The target was a thioesterase family protein from Corynebacterium. Its binding site was a stretch of β-sheet and an adjoining helix, offering exposed backbone, hydrophobic and aromatic side chains, and several positive charges along the helix.

Target sequence: MHSHPKIGDTVEHVYTVRNDKMVPDLFPESEEYRAMPRVFATGFMVGLLEWAAINALKPHLESSEDSLGTVVDIKHSAPTPAGATLTVTAQCVTSAPPYFEWRVTAVDGDGDVAADGLHGRNVIEVERFLRRVDAKAERLVGNS

Starting minibinder, 74 residues: SPPTPAQRRQQESQVRSAKQSAAFAAGLDPEAAKPALRFAARMERLVKNGAVTFEEMLRLVERLHRMVGDVLNN

Modelled complex:
Amino acid sequence: MHSHPKIGDTVEHVYTVRNDKMVPDLFPESEEYRAMPRVFATGFMVGLLEWAAINALKPHLESSEDSLGTVVDIKHSAPTPAGATLTVTAQCVTSAPPYFEWRVTAVDGDGDVAADGLHGRNVIEVERFLRRVDAKAERLVGNS
Amino acid sequence: SPPTPAQRRQQESQVRSAKQSAAFAAGLDPEAAKPALRFAARMERLVKNGAVTFEEMLRLVERLHRMVGDVLNN
């Protein structure tokens, strides 16, 4: 990394929830999920909260680097319909390179907190990381 | 000086994050991650026993994540 986030640094990410991000869409192969109510899925909410933290890191990364989410500790506390807009705030609360952690909060147009919690990410060297993943894939498939 | 209740809550959160990061490293390279796993367990014991100041904990957090980073980027 050529720089890094500091404690207190804040980014905003605004997202209008698409209709293909509902609970039934999370695992289209699941009969159980397909039968569930159509509201913004918790799984996609986690991805949205991560996205804000990804944006916070991106300016600091070398071309060989990326980040991986390693801590997800959030509460999903209000429903969001398709077409509603969420404002995500990520405020850095831990700056210990190569690890960073944010308080992440999603707020809707009514001012309701839809999600709030902590998200941690580790910066990695992509090529080295993918070699380790490939080695693991060989063990999982090659040992069958 | 002893940590305040708010500082104690922050230390407990820092331990959970440290343990999770060490576990992630262990999923990729169990042998290389053993020192980080042991260090995170030591951090947890120190916090539970009230044996770490706020400032000492900040240094332990930095050291733990550097150890994890060495595993991930080696």
């Amino acid at each position: 990394m050529h720089s890094h986030p500091k404690i207190g640094d804040t980014v905003e990410h605004v997202y209008t929830v698409r209709n293909d991000k509902m609970v039934p869409d999370l695992f289209p192969e699941s009969e159980e999920y397909r039968a569930m109510p159509r509201v913004f899925a918790t799984g996609f909410m986690v991805g949205l909260l991560e996205w804000a933290a990804i944006n916070a890191l991106k300016p600091h990364l070398e071309s060989s680097e990326d980040s991986l989410g390693t801590v997800v500790d959030i509460k999903h506390s209000a429903p969001t319909p398709a077409g509603a807009t969420l404002t995500v705030t990520a405020q850095c609360v831990t700056s210990a390179p190569p690890y960073f952690e944010w308080r992440v909060t999603a707020v809707d147009g009514d001012g309701d907190v839809a999600a709030d919690g902590l998200h941690g990410r580790n910066v990695i060297e992509v090529e080295r990381f993918l070699r380790r993943v490939d080695a693991k894939a060989e063990r999982l498939v090659g040992n069958s | 000086s002893p940590p305040t209740p708010a500082q104690r809550r922050q230390q407990e959160s820092q331990v959970r994050s440290a343990k999770q990061s060490a576990a992630f490293a262990a999923g990729l390279d169990p042998e290389a991650a053993k020192p980080a796993l042991r260090f995170a367990a030591r951090m947890e014991r120190l916090v539970k026993n009230g044996a770490v100041t706020f400032e000492e904990m900040l240094r332990l957090v930095e050291r733990l994540h550097r150890m994890v980073g060495d595993v991930l980027n080696n």

All structures and outcomes here were computed rather than measured, with effects on binding predicted by scoring modelled interfaces.

The starting binder met the target mainly through helices 1 and 3. On helix 1, S17 hydrogen-bonded to target E101, Q20 bonded to the backbone of target T70, F24 lay against target L68 and T70, and L28 rested on target F129. In the following loop, D29 formed a salt bridge with target R132. On helix 3, H65 covered target A96 and Y99, L72 sat against target N122 and I124, and the residues flanking L72 added hydrogen bonds.

A script chose the edits, all of them in the binder. Each step was built on and compared with the template, meaning the best design up to that point.

## Step 1: H65→Y

H65→Y was predicted to be neutral, and the template stayed as it was. The histidine on helix 3 had contacted target A96 and Y99, whereas the tyrosine lay against Y99 alone. The larger ring apparently offered no net advantage in this setting.

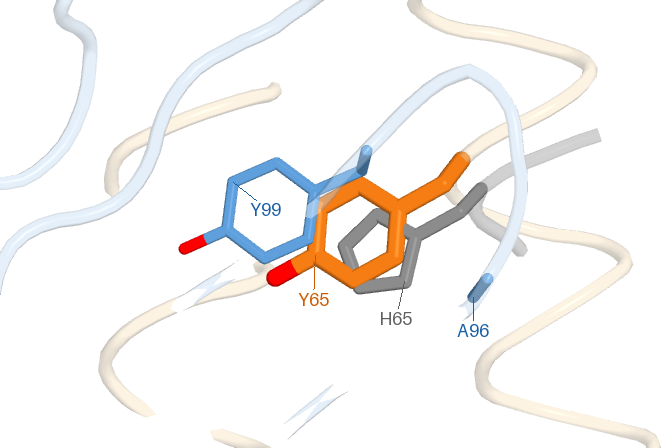
H65→Y beside target A96 and Y99, with the old side chain in gray, the new one in orange and target residues in blue. Only one of the repeated predictions is pictured each time, with dashes for its possible hydrogen bonds; the description keeps to bonds found in a majority of the models.

## Step 2: F39→L

F39→L gave a better predicted binder, which became the template. Neither phenylalanine nor leucine at this helix 2 position made lasting contact with the target. Elsewhere, binder L28 gained contacts with target R132 and V133. The smaller side chain may have changed how the binder's helices settled together, bringing the end of helix 1 closer to the target helix.

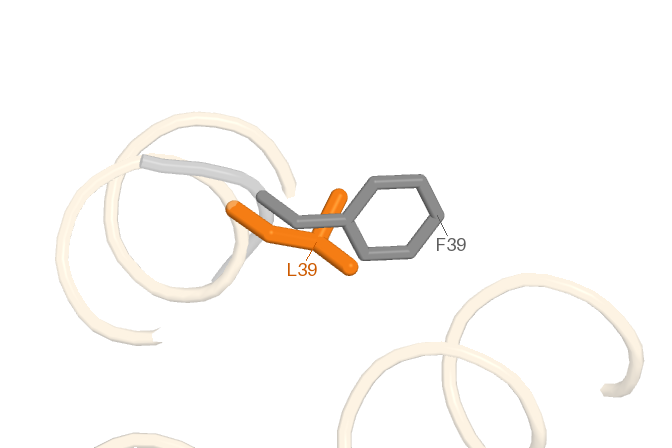
F39→L, with no target residue near enough to be drawn.

## Step 3: S21→T

With S21→T, the design was superior by the score, and the edit was carried forward. The serine on helix 1 had only grazed target T70, V71, Y99 and N122, while threonine sat firmly against Y99. Threonine keeps the hydroxyl and adds a methyl group, which probably filled space beside the aromatic ring. A backbone hydrogen bond from binder N73 to target R128 also returned, and one from binder L28 to target R139 was lost.

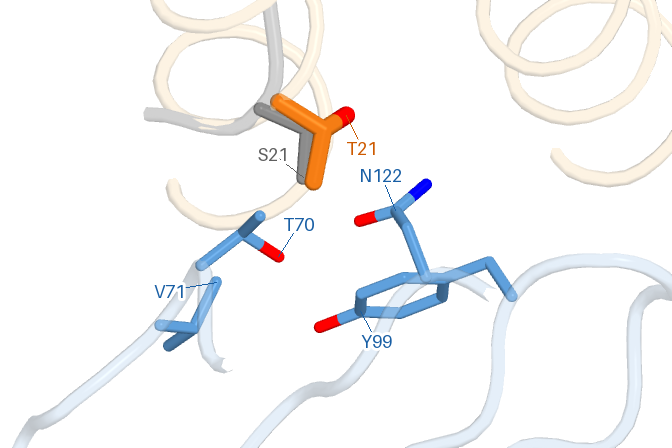
S21→T among target T70, V71, Y99 and N122.

## Step 4: G69→A

G69→A was predicted to be deleterious and was dropped. On helix 3, alanine pressed against target P98, which glycine had scarcely reached. However, binder H65 lost contact with target A96, and binder N73 lost its backbone hydrogen bond to target R128. The added methyl may have acted as a wedge, making a local contact while holding the helix away from others.

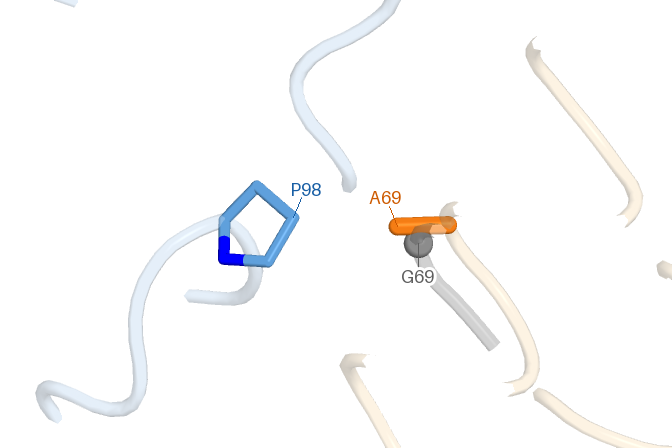
G69→A next to target P98.

## Step 5: L28→I

L28→I was about level with the template by the score and was not kept. Both side chains lay against target F129 and R132 from the end of helix 1. They are equal in size and similarly hydrophobic, and this patch seemed to tolerate the difference in branching.

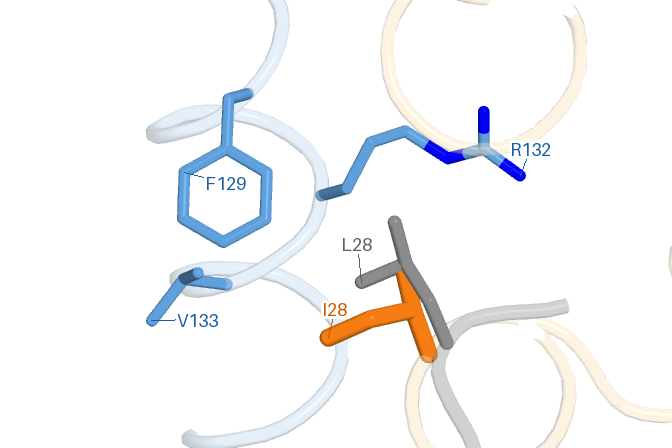
L28→I facing target F129, R132 and V133.

## Step 6: N74→D

The prediction for N74→D was neutral, leaving the template unchanged. The binder's last residue had made a backbone hydrogen bond to target R132, whereas aspartate only brushed target R128 and R132. A negative charge near these arginines may have made up for the missing bond, although no salt bridge formed.

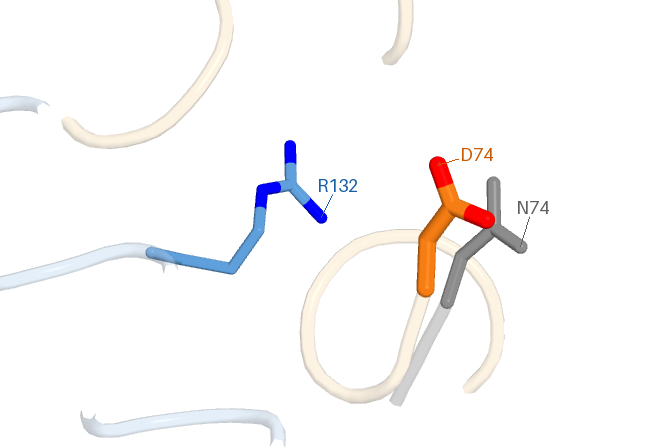
N74→D near target R132.

## Step 7: E62→L

E62→L made neither a better nor a poorer predicted binder and was set aside. The glutamate on helix 3 had hardly met target A96, and leucine made proper contact with it. Alanine offers little surface to bury, which may be why the closer fit counted for so little.

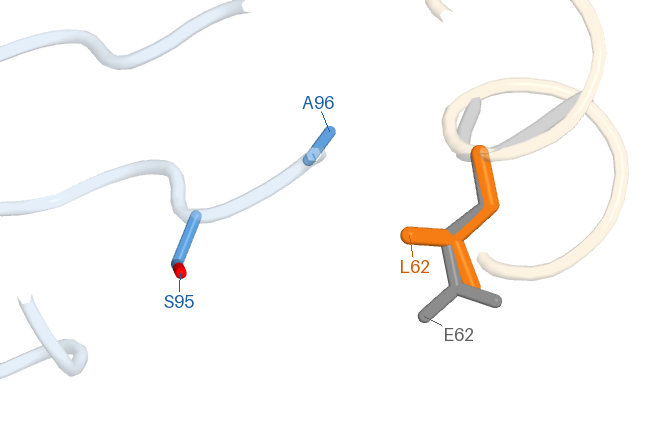
E62→L alongside target S95 and A96.

## Step 8: S13→I + Q20→N + L28→E

S13→I + Q20→N + L28→E was far inferior by the score and was discarded. On the template's helix 1, S13 lay at the fringe of target E101 and L118, Q20 engaged the target's T70 backbone and V71, and L28 covered target F129 and R132. The variant could not be placed reliably, so its contacts were unknown. Asparagine may have been too short for the backbone bond, and glutamate may have suited target F129 poorly, but no edit was tested alone.

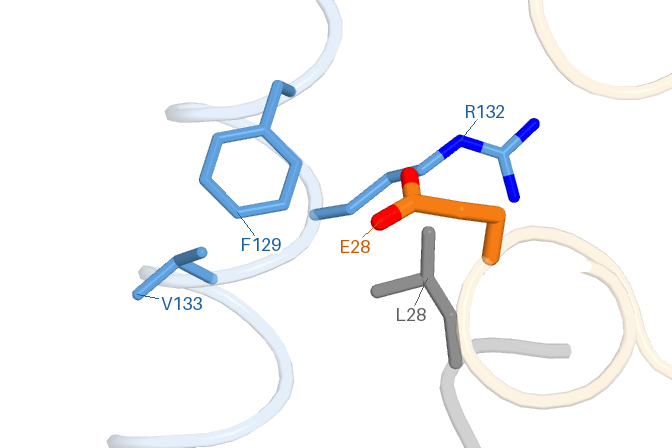
L28→E with target F129, R132 and V133.

## Step 9: L28→I + D29→E + N74→S

L28→I + D29→E + N74→S produced a poorer predicted binder, so the template stood. In the binder's loop, E29 preserved the salt bridge to target R132, and the terminal S74 added a hydrogen bond to that arginine. Against this, I28 no longer reached target F129, and binder V71 lost its backbone bond to target R132. Since L28→I alone had been neutral, the cost probably came from the other edits or from the combination, which rearranged the surroundings of a shared arginine.

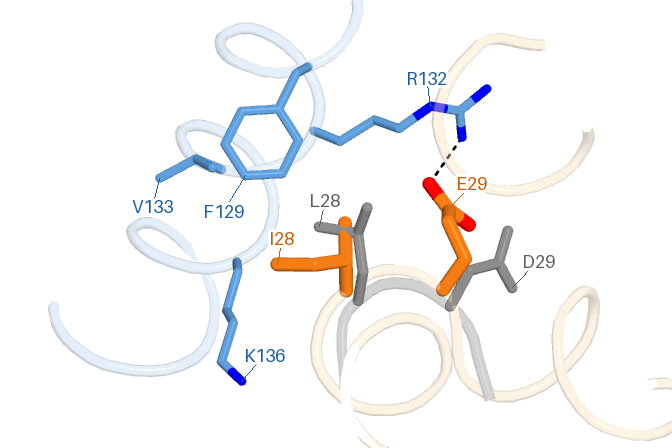
L28→I + D29→E opposite target F129, R132, V133 and K136.

## Step 10: L28→T + D29→N + L72→Q

L28→T + D29→N + L72→Q was predicted to be strongly deleterious and was not adopted. The edits put polar residues in place of the leucines facing target F129 and I124, and removed the charge that had paired with target R132. No dependable binding arrangement emerged. Losing hydrophobic cover and a salt bridge together could explain this, though the step could not separate their effects.

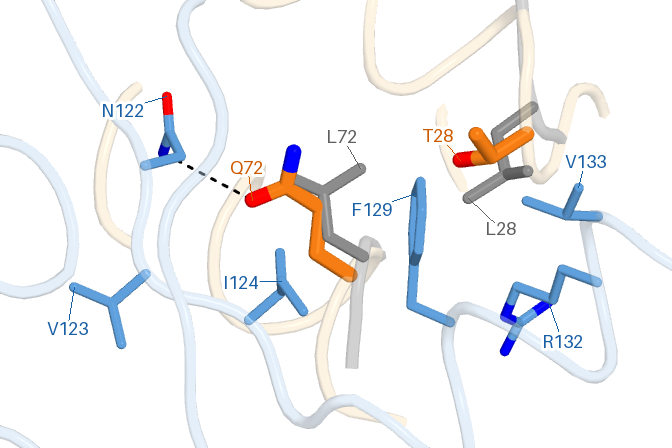
L72→Q + L28→T with target N122, V123, I124, F129, R132 and V133.

## Step 11: L72→Q

On its own, L72→Q gave a much poorer predicted binder and was rejected. Leucine near the end of helix 3 had rested on target N122 and I124. Glutamine still touched I124 and hydrogen-bonded to target N122 and the V123 backbone, while binder R16 gained a salt bridge with target D73.

Meanwhile, binder N73 stopped nestling against target I124 and E125, and binder L28 lost target R132. The new polar bonds apparently could not replace the leucine's fit, perhaps because a buried amide must first give up its bonds to water. This edit could account for much of the loss in step 10.

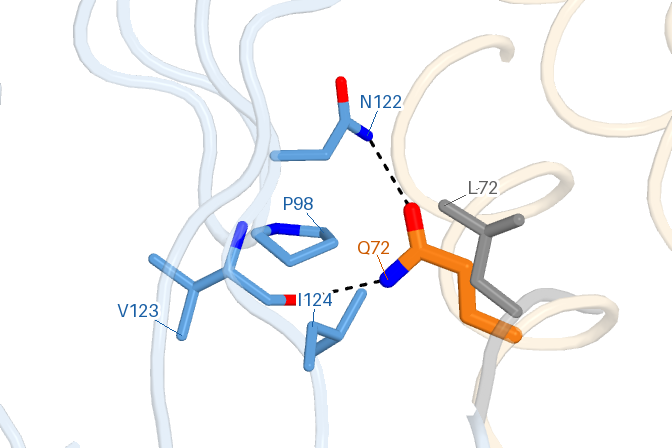
L72→Q amid target P98, N122, V123 and I124.

## Step 12: F24→L

By the score, F24→L was far inferior to the template, which was retained. Phenylalanine on helix 1 had spanned target L68 and T70, but leucine reached only T70. Hydrophobicity alone therefore seemed insufficient, and the reach and flat face of the ring probably mattered for covering this part of the sheet.

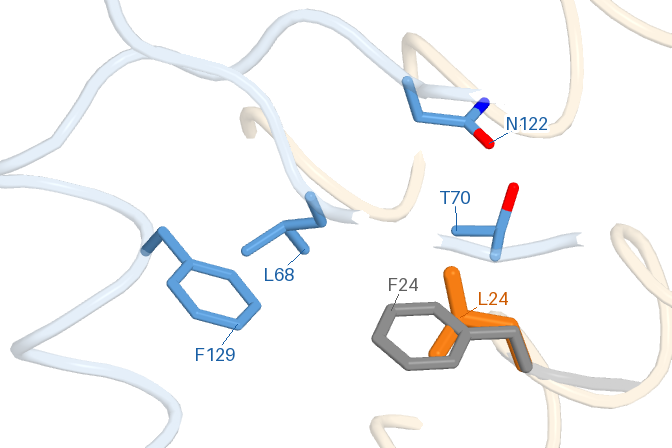
F24→L over target L68, T70, N122 and F129.

## Step 13: L37→E + M57→F + H65→Y

L37→E + M57→F + H65→Y was predicted to be beneficial, and all three edits entered the template. Binder positions 37 on helix 2 and 57 on helix 3 had no sustained target contact before or after. Y65 lay against both target A96 and Y99, as histidine had, and binder T21 gained a hydrogen bond to target T70.

H65→Y alone had been neutral on the starting design. The other edits may have adjusted the binder's own fold, or tyrosine may have fitted the newer template better. The contacts did not establish which edit was responsible.

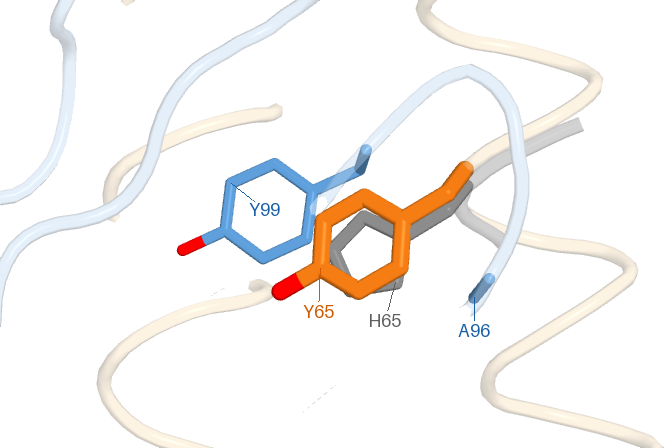
H65→Y against target A96 and Y99.

## Step 14: S17→H + D29→E + L72→D

A far poorer predicted binder resulted from S17→H + D29→E + L72→D, and it was dropped. In the template, S17 bonded to target E101, D29 paired with target R132, and L72 contacted target N122, I124 and F129. The variant's position on the target was uncertain. Placing a charge in the leucine's largely nonpolar surroundings was a plausible cause, consistent with step 11, but the bulkier residues at binder positions 17 and 29 may have contributed.

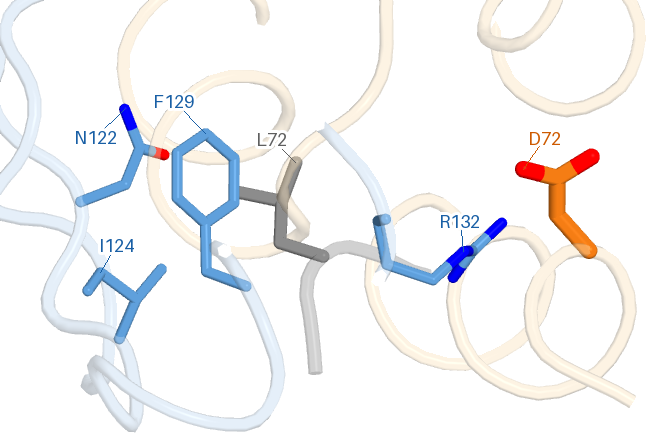
L72→D with target N122, I124, F129 and R132, shown with the variant overlaid on the earlier design's pose.

## Step 15: V61→H

V61→H was predicted to be highly deleterious and was not kept. Valine on helix 3 had skimmed target A96, and histidine made similarly faint contact with target T94 and A96. The hydrogen bond between binder T21 and target T70 disappeared. These small changes did not fully explain so large a drop, although a bulkier, more polar side chain might have disturbed how the helices sat.

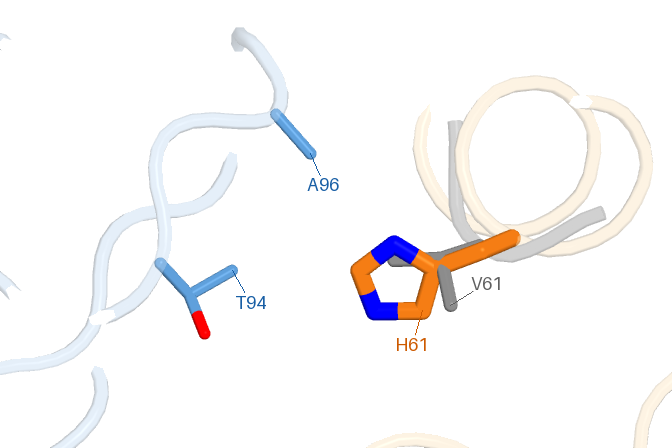
V61→H near target T94 and A96.

## Step 16: Q20→R + L28→M + V71→R

Q20→R + L28→M + V71→R was greatly inferior by the score, leaving the template in place. Binder Q20 had bonded to the target's T70 backbone, L28 had covered target F129, R132 and V133, and binder V71 had made a backbone bond to target R132. Modelling gave no trustworthy complex for the variant. Arginine at position 20 may have spoiled the backbone bond, and at position 71 it may have been repelled by the positive target helix. No individual edit could be blamed.

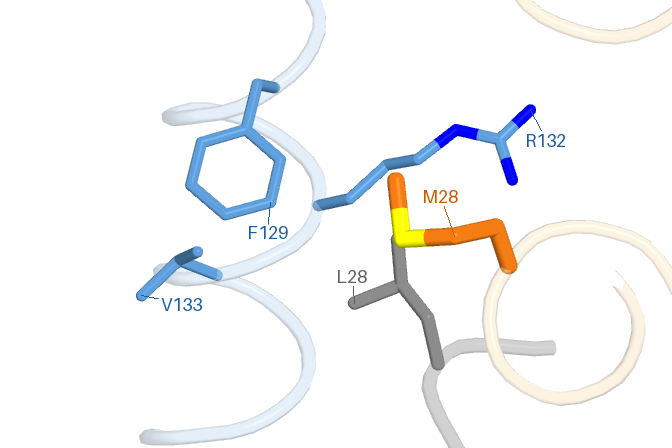
L28→M beside target F129, R132 and V133.

## Step 17: N74→Q

N74→Q was predicted to be neutral and was not carried forward. The terminal residue exchanged its backbone hydrogen bond to target R132 for one through the side chain. Together with step 6, this suggested that the binder's tip could accept different polar residues with little consequence.

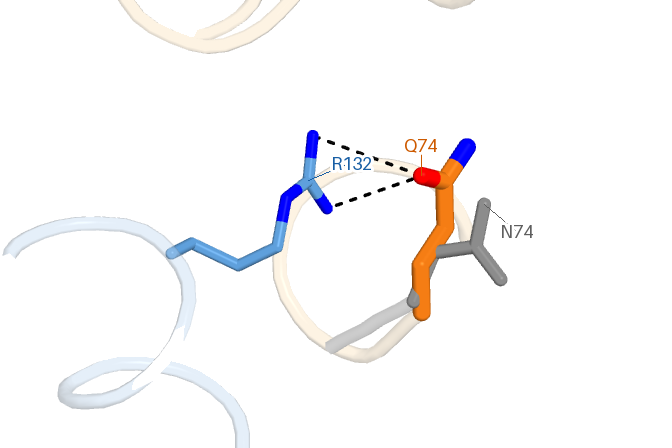
N74→Q next to target R132.

## Step 18: F24→K + L28→I + N74→R

F24→K + L28→I + N74→R yielded a much poorer predicted binder and was discarded. The variant had no reliable placement from which to read contacts. Lysine replaced the ring that had covered target L68 and T70, and arginine put a positive charge on the residue that had bonded to target R132. Given step 12, losing the ring was a likely cause, though charge repulsion may have added to it. L28→I had been tolerated alone on an earlier template.

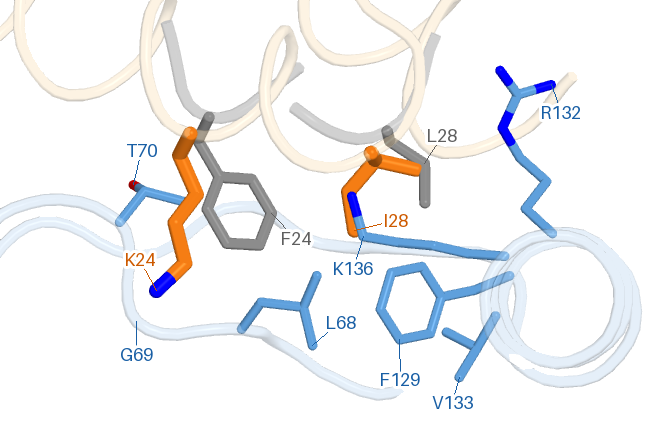
L28→I + F24→K with target L68, G69, T70, F129, R132, V133 and K136.

## The final design

The best design was the template from step 13, carrying S21→T + L37→E + F39→L + M57→F + H65→Y. It was far superior to the start by the score, and its interface was predicted with confidence. Beyond the contacts already described, binder Q14 hydrogen-bonded to target T94, and the backbone of binder G27 bonded to target K136.

Final sequence: SPPTPAQRRQQESQVRSAKQTAAFAAGLDPEAAKPAERLAARMERLVKNGAVTFEEFLRLVERLYRMVGDVLNN

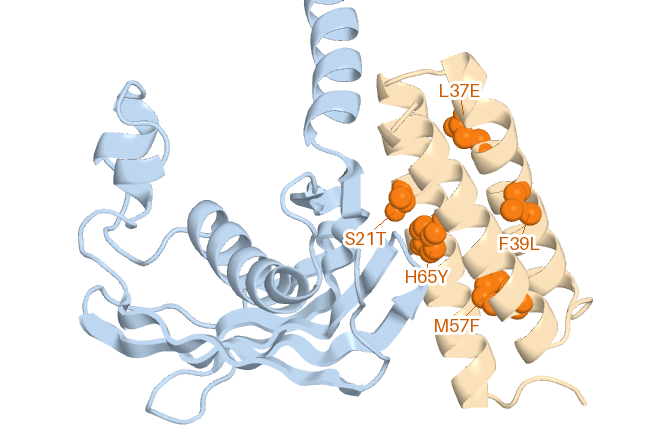
The whole final complex, with the target in pale blue, the binder in pale orange and side chains that differ from the start as orange spheres.

## What this target wanted

The predictions favored a hydrophobic centre on the binder: phenylalanine at 24 over target L68 and T70, leucine at 72 against target N122, I124 and F129, and leucine or a similar aliphatic residue at 28 on the target helix. Single edits gave the clearest support for positions 24 and 72. Beside target Y99, threonine was preferred to serine at binder position 21, and either histidine or tyrosine served at 65.

Around this centre, the favored designs kept binder S17 for target E101, Q20 for the target's T70 backbone, an acidic residue at 29 for target R132, and N73 for the target's E125 backbone, although none was tested alone. Binder positions 62 and 74 tolerated the single edits tried. Leucine at 39 showed that a position outside the interface could also improve predicted binding.

The predictions disfavored a polar residue at binder position 72, loss of the ring at 24, histidine at 61 and even a methyl group at 69. New positive charges facing the target's arginines also looked risky, though they appeared only in combined edits. Added contacts or hydrogen bonds did not pay when they came at the expense of the existing hydrophobic fit.